Q: The target is an ABM domain-containing protein from Ligilactobacillus agilis: MILQIVTNKVKAGKVAAYLEAAKLFIADQKQVPGCTAARIYGNSKQDEVVIVSSWESEAAMTSQYANEAFLKHKDFMKPYFIGNETLILREIN

The starting binder is a nanobody, numbered sequentially along its chain: QVQLQESGGGLVQAGGSLRLSCAASGSISSVKLFTWYRQAPGKQREWVATMNSYGLKNYASSVEGRFTLSRDNAKNTVYLQMNSLKPEDTAVYYCNLLSERPNYWGQGTQVTVSS

Modelled complex:
């Protein structure tokens, strides 16, 4: 099990518009083969939006379908977006 | 419920043009994205182009510069203008409408590009 945590920094005053686009992205991502969950979180910083996705494997996370979902949606989020940091966690059994 | 009807497919020579239509019946007020996908025989379905409810458009790199999305709100119809067609564009083209919950698909329209 892979946990993908993407912390997105969003332009001031653009969080609502970013969230509108990001919700459509995760609606598609939830249907990607091997995606087991995708959720959007806020944190104490009002200009950060955290997308957390769960994957069965690295192969699923890097698949053609996963890449396609991202490419389909990225330019709808980009106008509101400054940058991000990604953390990949692998379940220890 | 939303019903989708694609039309405008057919046989065309390489370098030619076709215009696909996706006409929606029923209420589409909650629809956020209008997407075209295509699937060639023996291949996985691939994303072609998407337009959001604000009219911002995004294209796959294989079709950018050749394909153009447009919309007629009065007719509840989205169009895909396909120019400079290549044999590798041969596929069944599907219209897809996404709201936050329901996801609607058309039946597909065949596009065949001969060399």
């Amino acid at each position: 099990m892979i946990l993908q945590i993407v912390t997105n920094k969003v332009k001031a005053g653009k969080v609502a518009a970013y969230l509108e686009a990001a919700k459509l992205f995760i609606a598609d991502q939830k249907q990607v083969p091997g995606c087991t969950a995708a959720r959007i979180y806020g944190n104490s910083k009002q200009d950060e939006v955290v997308i957390v996705s769960s994957w069965e494997s690295e192969a699923a996370m890097t698949s053609q379908y996963a890449n396609e979902a991202f490419l389909k949606h990225k330019d709808f989020m980009k106008p509101y977006f400054i940058g991000n940091e990604t953390l990949i966690l692998r379940e220890i059994n | 419920q939303v019903q989708l009807q694609e039309s405008g497919g057919g046989l065309v020579q390489a370098g030619g043009s076709l215009r696909l239509s996706c006409a929606a019946s029923g209420s589409i007020s909650s629809v956020k994205l209008f997407t075209w996908y295509r699937q060639a025989p023996g291949k996985q379905r691939e994303w072609v182009a998407t337009m959001n409810s604000y009219g911002l458009k995004n294209y796959a790199s294989s079709v950018e510069g050749r394909f153009t999305l447009s919309r007629d709100n009065a007719k509840n119809t989205v169009y895909l203008q396909m120019n400079s067609l290549k044999p590798e564009d041969t596929a069944v083209y599907y219209c897809n409408l996404l709201s936050e919950r329901p996801n609607y698909w058309g039946q597909g329209t065949q596009v065949t590009v001969s060399s």

Where do they meet?

A: On target helices. Binder Leu33, Thr50, Asn52, Leu56 and Asn58 surround target Phe76, while Thr35 and Tyr37 hydrogen-bond to target Lys72. Binder Trp47 rests against target Glu68, Leu71 and Lys72. All structures and binding effects here are computed, not measured.

Q: With the starting design as the reference, what does Asn52Met do?

A: Asn52, in CDR2, lies against target Phe76. The modelled interface deteriorates. Methionine keeps that contact and binder Leu98 gains one with target Asp28, so the contacts leave the decline unexplained.

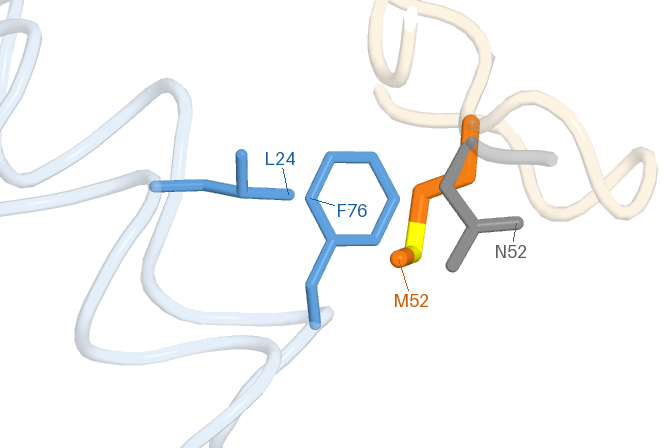
Asn52Met near target Leu24 and Phe76, with the old side chain gray, the new one orange and target residues blue. Each close-up shows one of several predicted models, with close polar atoms joined by dashes; some don't hold up in repeat predictions, and the text doesn't count them.

Q: And Ser99Glu?

A: Ser99, in CDR3, has no stable target contact. The mutation is predicted to be harmless. Glutamate only grazes target Leu24 and Ala27, probably too lightly to matter, and is not kept.

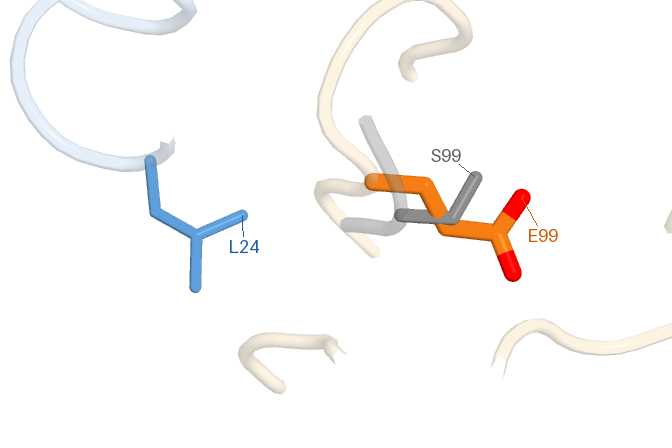
Ser99Glu near target Leu24.

Q: What about Leu56Phe with Asn58Glu?

A: Both original CDR2 residues touch target Phe76. Asn58 also meets target Asp75 and hydrogen-bonds to the backbone of Leu71 and Lys72. The pair is expected to hurt badly. No reliable binding pose emerges; losing those bonds could be why, but either mutation may contribute.

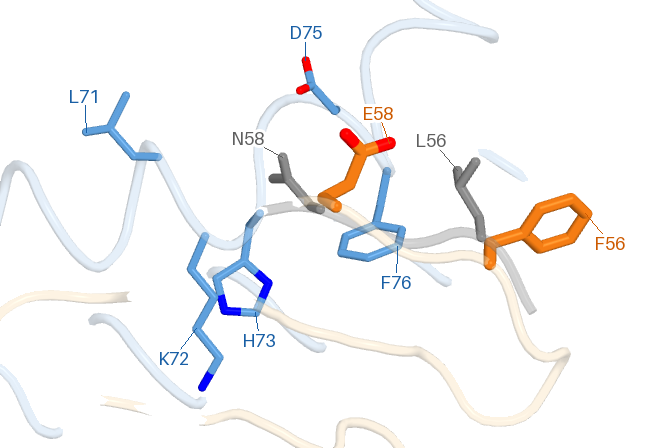
Leu56Phe and Asn58Glu near target Leu71, Lys72 and Phe76.

Q: How does Leu56Val fare with Leu98Glu?

A: Leu56 contacts target Phe76, while Leu98, in CDR3, brushes target Leu24 and Asp28. The modelled interface holds level, so the reference stays. Valine still reaches Phe76, and salt bridges link Glu98 to target Lys72 and binder Lys32 to target Glu20. These gains may be offset because Glu98 sits near the similarly negative Asp28 and binder Thr35 loses its hydrogen bond.

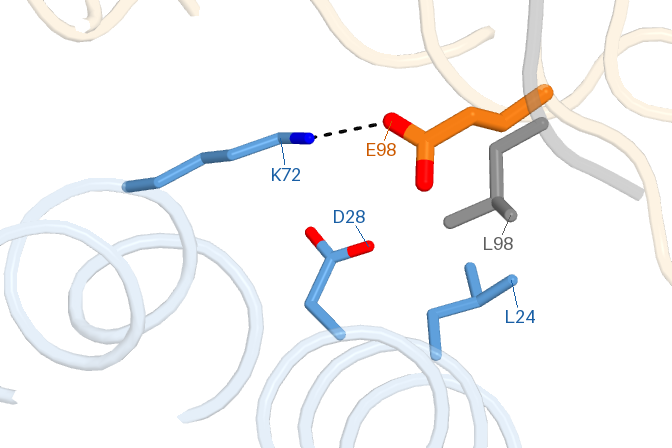
Leu98Glu near target Leu24, Asp28 and Lys72.

Q: Glu100Val with Arg101Lys?

A: In CDR3, Glu100 skims target Lys23, Leu24 and Ala27, and Arg101 makes no lasting contact. This candidate is expected neither to help nor to hurt, and is set aside. Valine skims Leu24 and Ala27 while lysine finds no steady partner, suggesting both positions are peripheral.

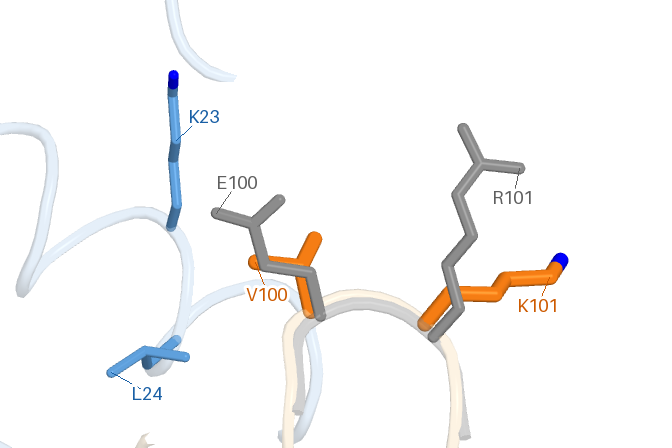
Glu100Val and Arg101Lys near target Lys23 and Leu24.

Q: What happens with Thr35Glu?

A: Thr35, in CDR1, nestles against target Lys72 and hydrogen-bonds to it. The mutation is predicted to be very harmful, leaving no dependable pose. Glutamate could in principle pair with lysine, but may be too long for this spot.

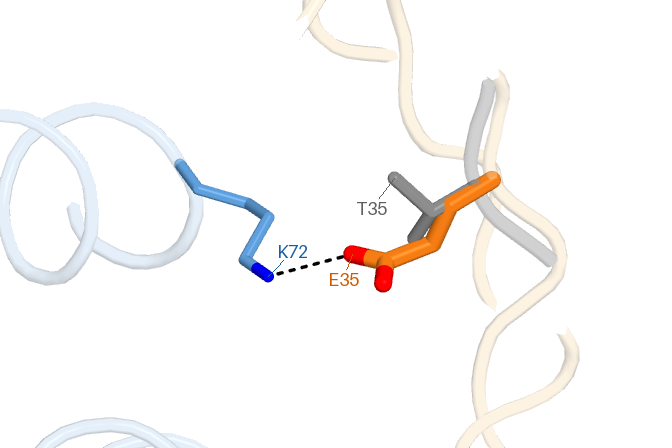
Thr35Glu near target Lys72.

Q: And Asn58Trp?

A: Asn58 bonds to the target backbone at Leu71 and Lys72. The modelled interface deteriorates sharply, and the binder's placement becomes uncertain. A bulky indole probably cannot reproduce the small amide's bonding geometry.

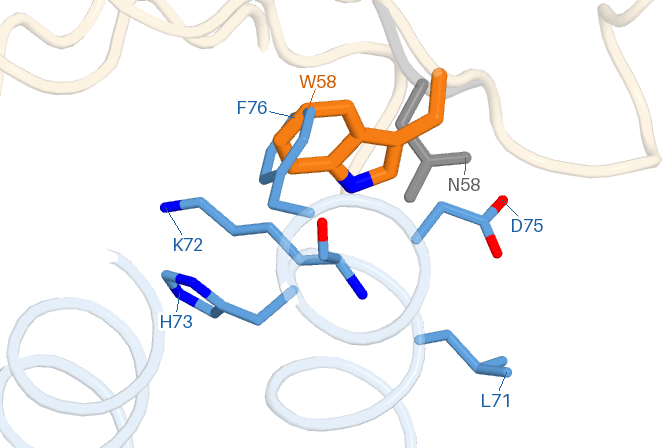
Asn58Trp overlaid on the reference pose, near target Leu71, Lys72 and Phe76.

Q: What about Asn58Arg with Asn103Thr?

A: Besides its backbone bonds, Asn58 contacts target Asp75 and Phe76; Asn103, in CDR3, grazes target Gln31. The pair is expected to hurt. Arginine retains the packing and forms a salt bridge to Asp75, but loses the backbone bonds, and Thr103 has no stable contact. Binder Arg45 gains a salt bridge to target Glu68, while binder Leu33 leaves Phe76. The new charge pairs apparently cannot repay the losses.

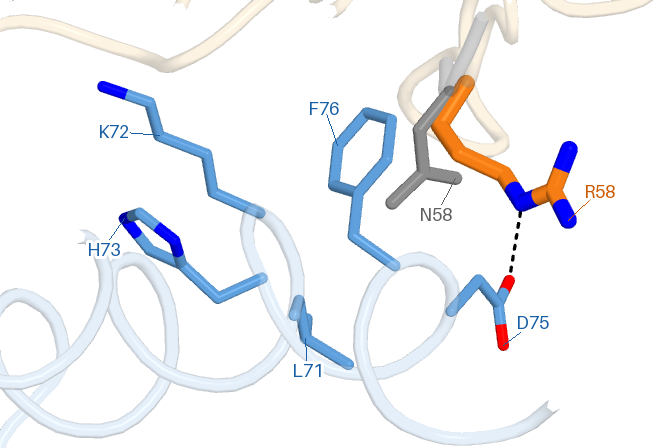
Asn58Arg near target Leu71, Lys72, Asp75 and Phe76.

Q: Asn58Phe with Asn103His?

A: Asn58 holds the target backbone, and Asn103 just reaches target Gln31. This candidate is predicted to be strongly harmful, with no trustworthy pose. Phenylalanine's lack of a hydrogen-bonding group is a plausible cause, though the histidine's share is unknown.

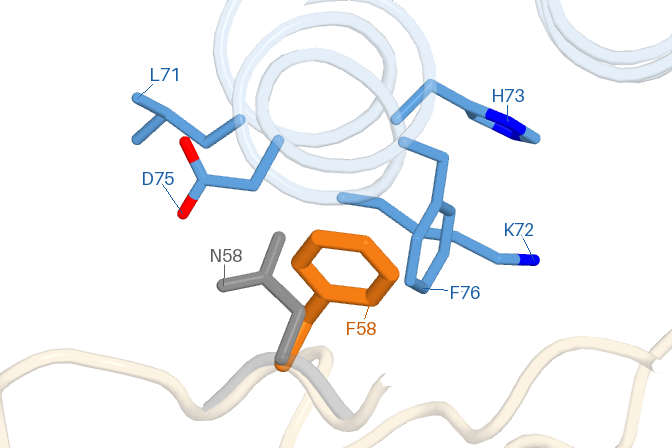
Asn58Phe overlaid on the reference pose, near target Leu71, Lys72 and Phe76.

Q: What do Lys57Thr and Pro102Ala do?

A: Lys57, in CDR2, lightly touches target Phe76; Pro102, in CDR3, has no steady partner. Together the mutations are predicted to be harmless, but are not kept. The contacts stay as they were, which likely explains the tolerance.

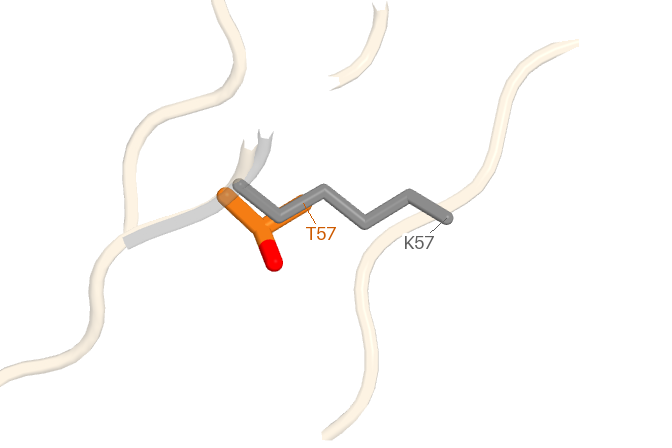
Lys57Thr, with no target residue close enough to draw.

Q: How about Thr50Tyr with Asn58Asp?

A: Thr50, in CDR2, sits against target Lys72 and Phe76, both of which Asn58 also contacts. The modelled interface deteriorates greatly, and the binder cannot be placed reliably. Crowding by tyrosine or lost hydrogen bonds at 58 may be responsible, but this candidate does not separate the two.

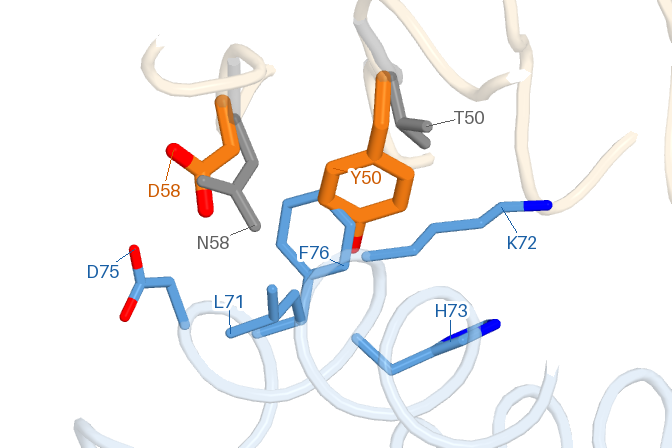
Thr50Tyr and Asn58Asp overlaid on the reference pose, near target Lys72 and Phe76.

Q: And Asn58Asp alone?

A: Asn58 bonds to the backbone of target Leu71 and Lys72. The mutation is expected to hurt severely, and no convincing pose remains. Aspartate matches asparagine in size, but its side chain cannot donate hydrogen bonds and brings negative charge near target Asp75. The amide itself therefore seems to matter.

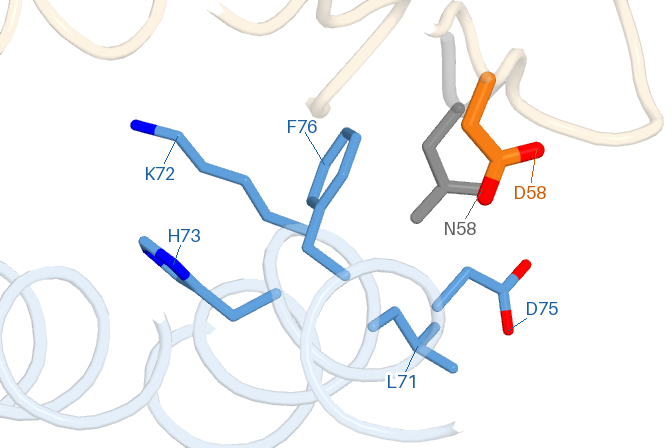
Asn58Asp near target Leu71, Lys72 and Asp75.

Q: Leu33Ala with Thr35Ile?

A: In CDR1, Leu33 contacts target Leu24 and Phe76, and Thr35 bonds to target Lys72. The pair is predicted to be very harmful, leaving the pose unresolved. Alanine offers less hydrophobic surface and isoleucine trades a hydroxyl for bulk; either could matter.

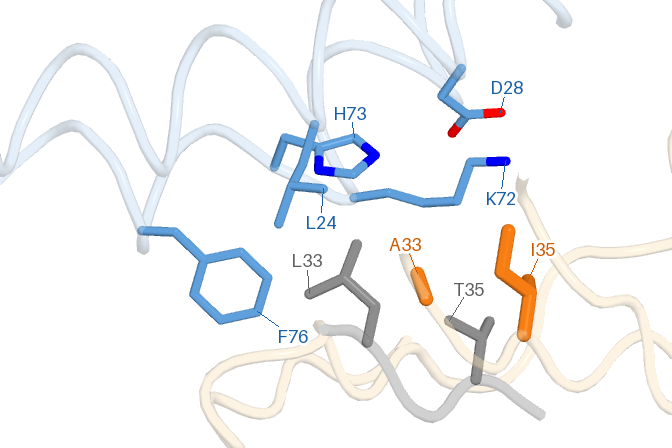
Leu33Ala and Thr35Ile near target Leu24, Lys72 and Phe76.

Q: Thr35Trp with Lys57Phe?

A: Thr35 engages target Lys72, while Lys57 brushes target Phe76. The modelled interface deteriorates steeply, with no credible pose. Every replacement tried at 35 is larger than threonine, suggesting limited room, although Phe57 may contribute.

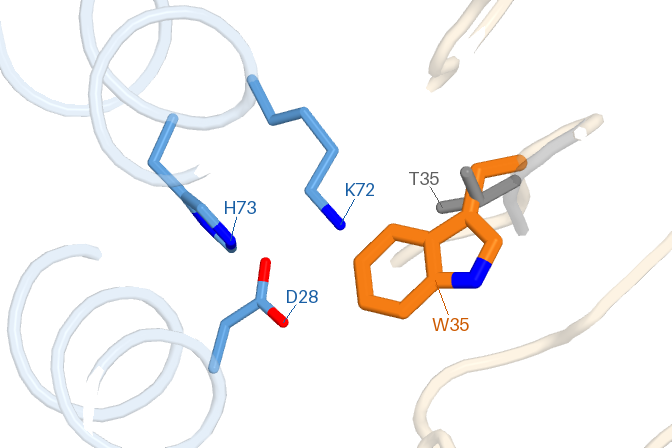
Thr35Trp near target Asp28, Lys72 and His73.

Q: What about Lys32His?

A: Lys32, in CDR1, leans on target Leu24. The modelled interface improves, and this candidate becomes the reference. Histidine only grazes Leu24, but binder Val31 now meets target Glu20 and Leu24, and binder Leu98 meets target Asp28. The benefit may come from the loops settling differently.

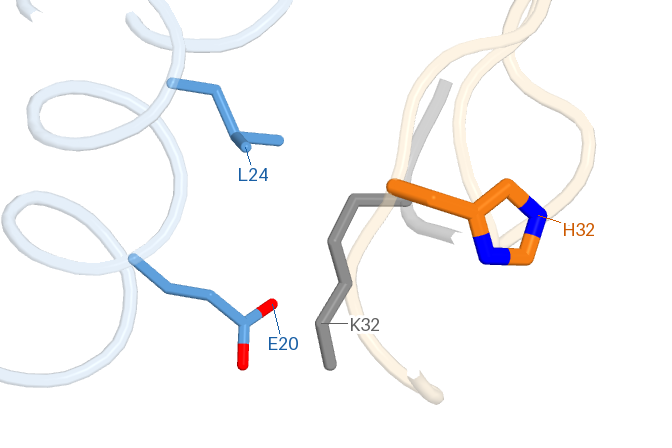
Lys32His near target Glu20 and Leu24.

Q: And Leu56Arg with Pro102Ala?

A: Leu56 rests on target Phe76, and Pro102 lacks a stable contact. The pair is predicted to be helpful and joins His32 in the reference. Arginine keeps the Phe76 contact and adds a hydrogen bond to the backbone of target Asp75, while alanine has no steady partner. That points to arginine, though no candidate isolates it.

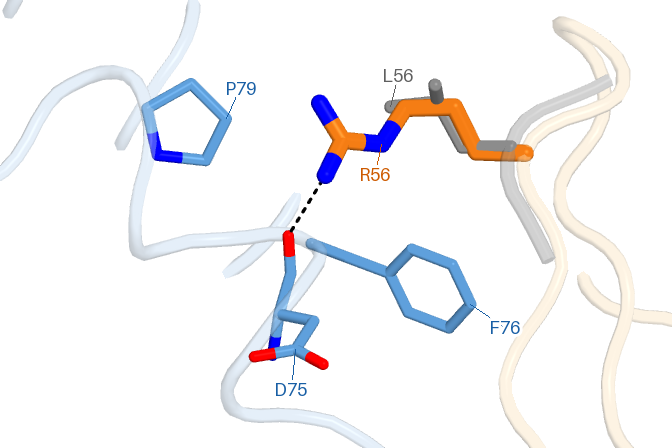
Leu56Arg near target Asp75, Phe76 and Pro79.

Q: Which design comes out best overall?

A: The one carrying Lys32His, Leu56Arg and Pro102Ala, whose confidently modelled interface improves greatly on the start: QVQLQESGGGLVQAGGSLRLSCAASGSISSVHLFTWYRQAPGKQREWVATMNSYGRKNYASSVEGRFTLSRDNAKNTVYLQMNSLKPEDTAVYYCNLLSERANYWGQGTQVTVSS

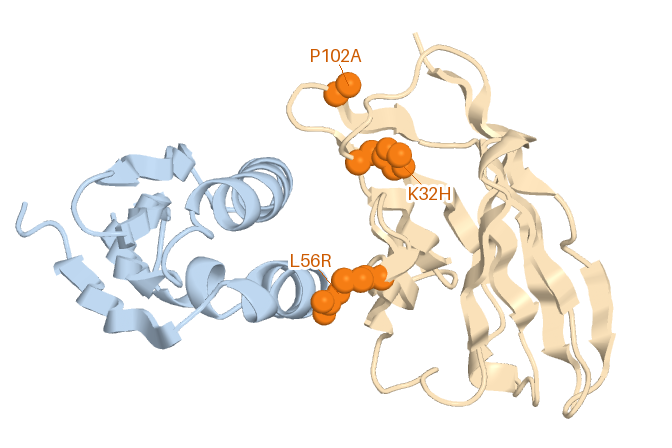
The final complex, with the target pale blue, the binder pale orange and the side chains that differ from the start as orange spheres.

Q: What does this target want from a binder?

A: The predictions favor Asn58 bonding to the target backbone, and a small Thr35 alongside Tyr37 and Trp47 at target Lys72. They favor keeping target Phe76 surrounded by binder Leu33, Thr50 and Asn52, apparently with a side chain at 56 that both packs and donates a hydrogen bond. Histidine is preferred to lysine at 32, while positions 99 to 102 tolerate the changes tried. The predictions disfavor bulk at 35, methionine at 52 and every replacement tried at 58, even one offering a salt bridge.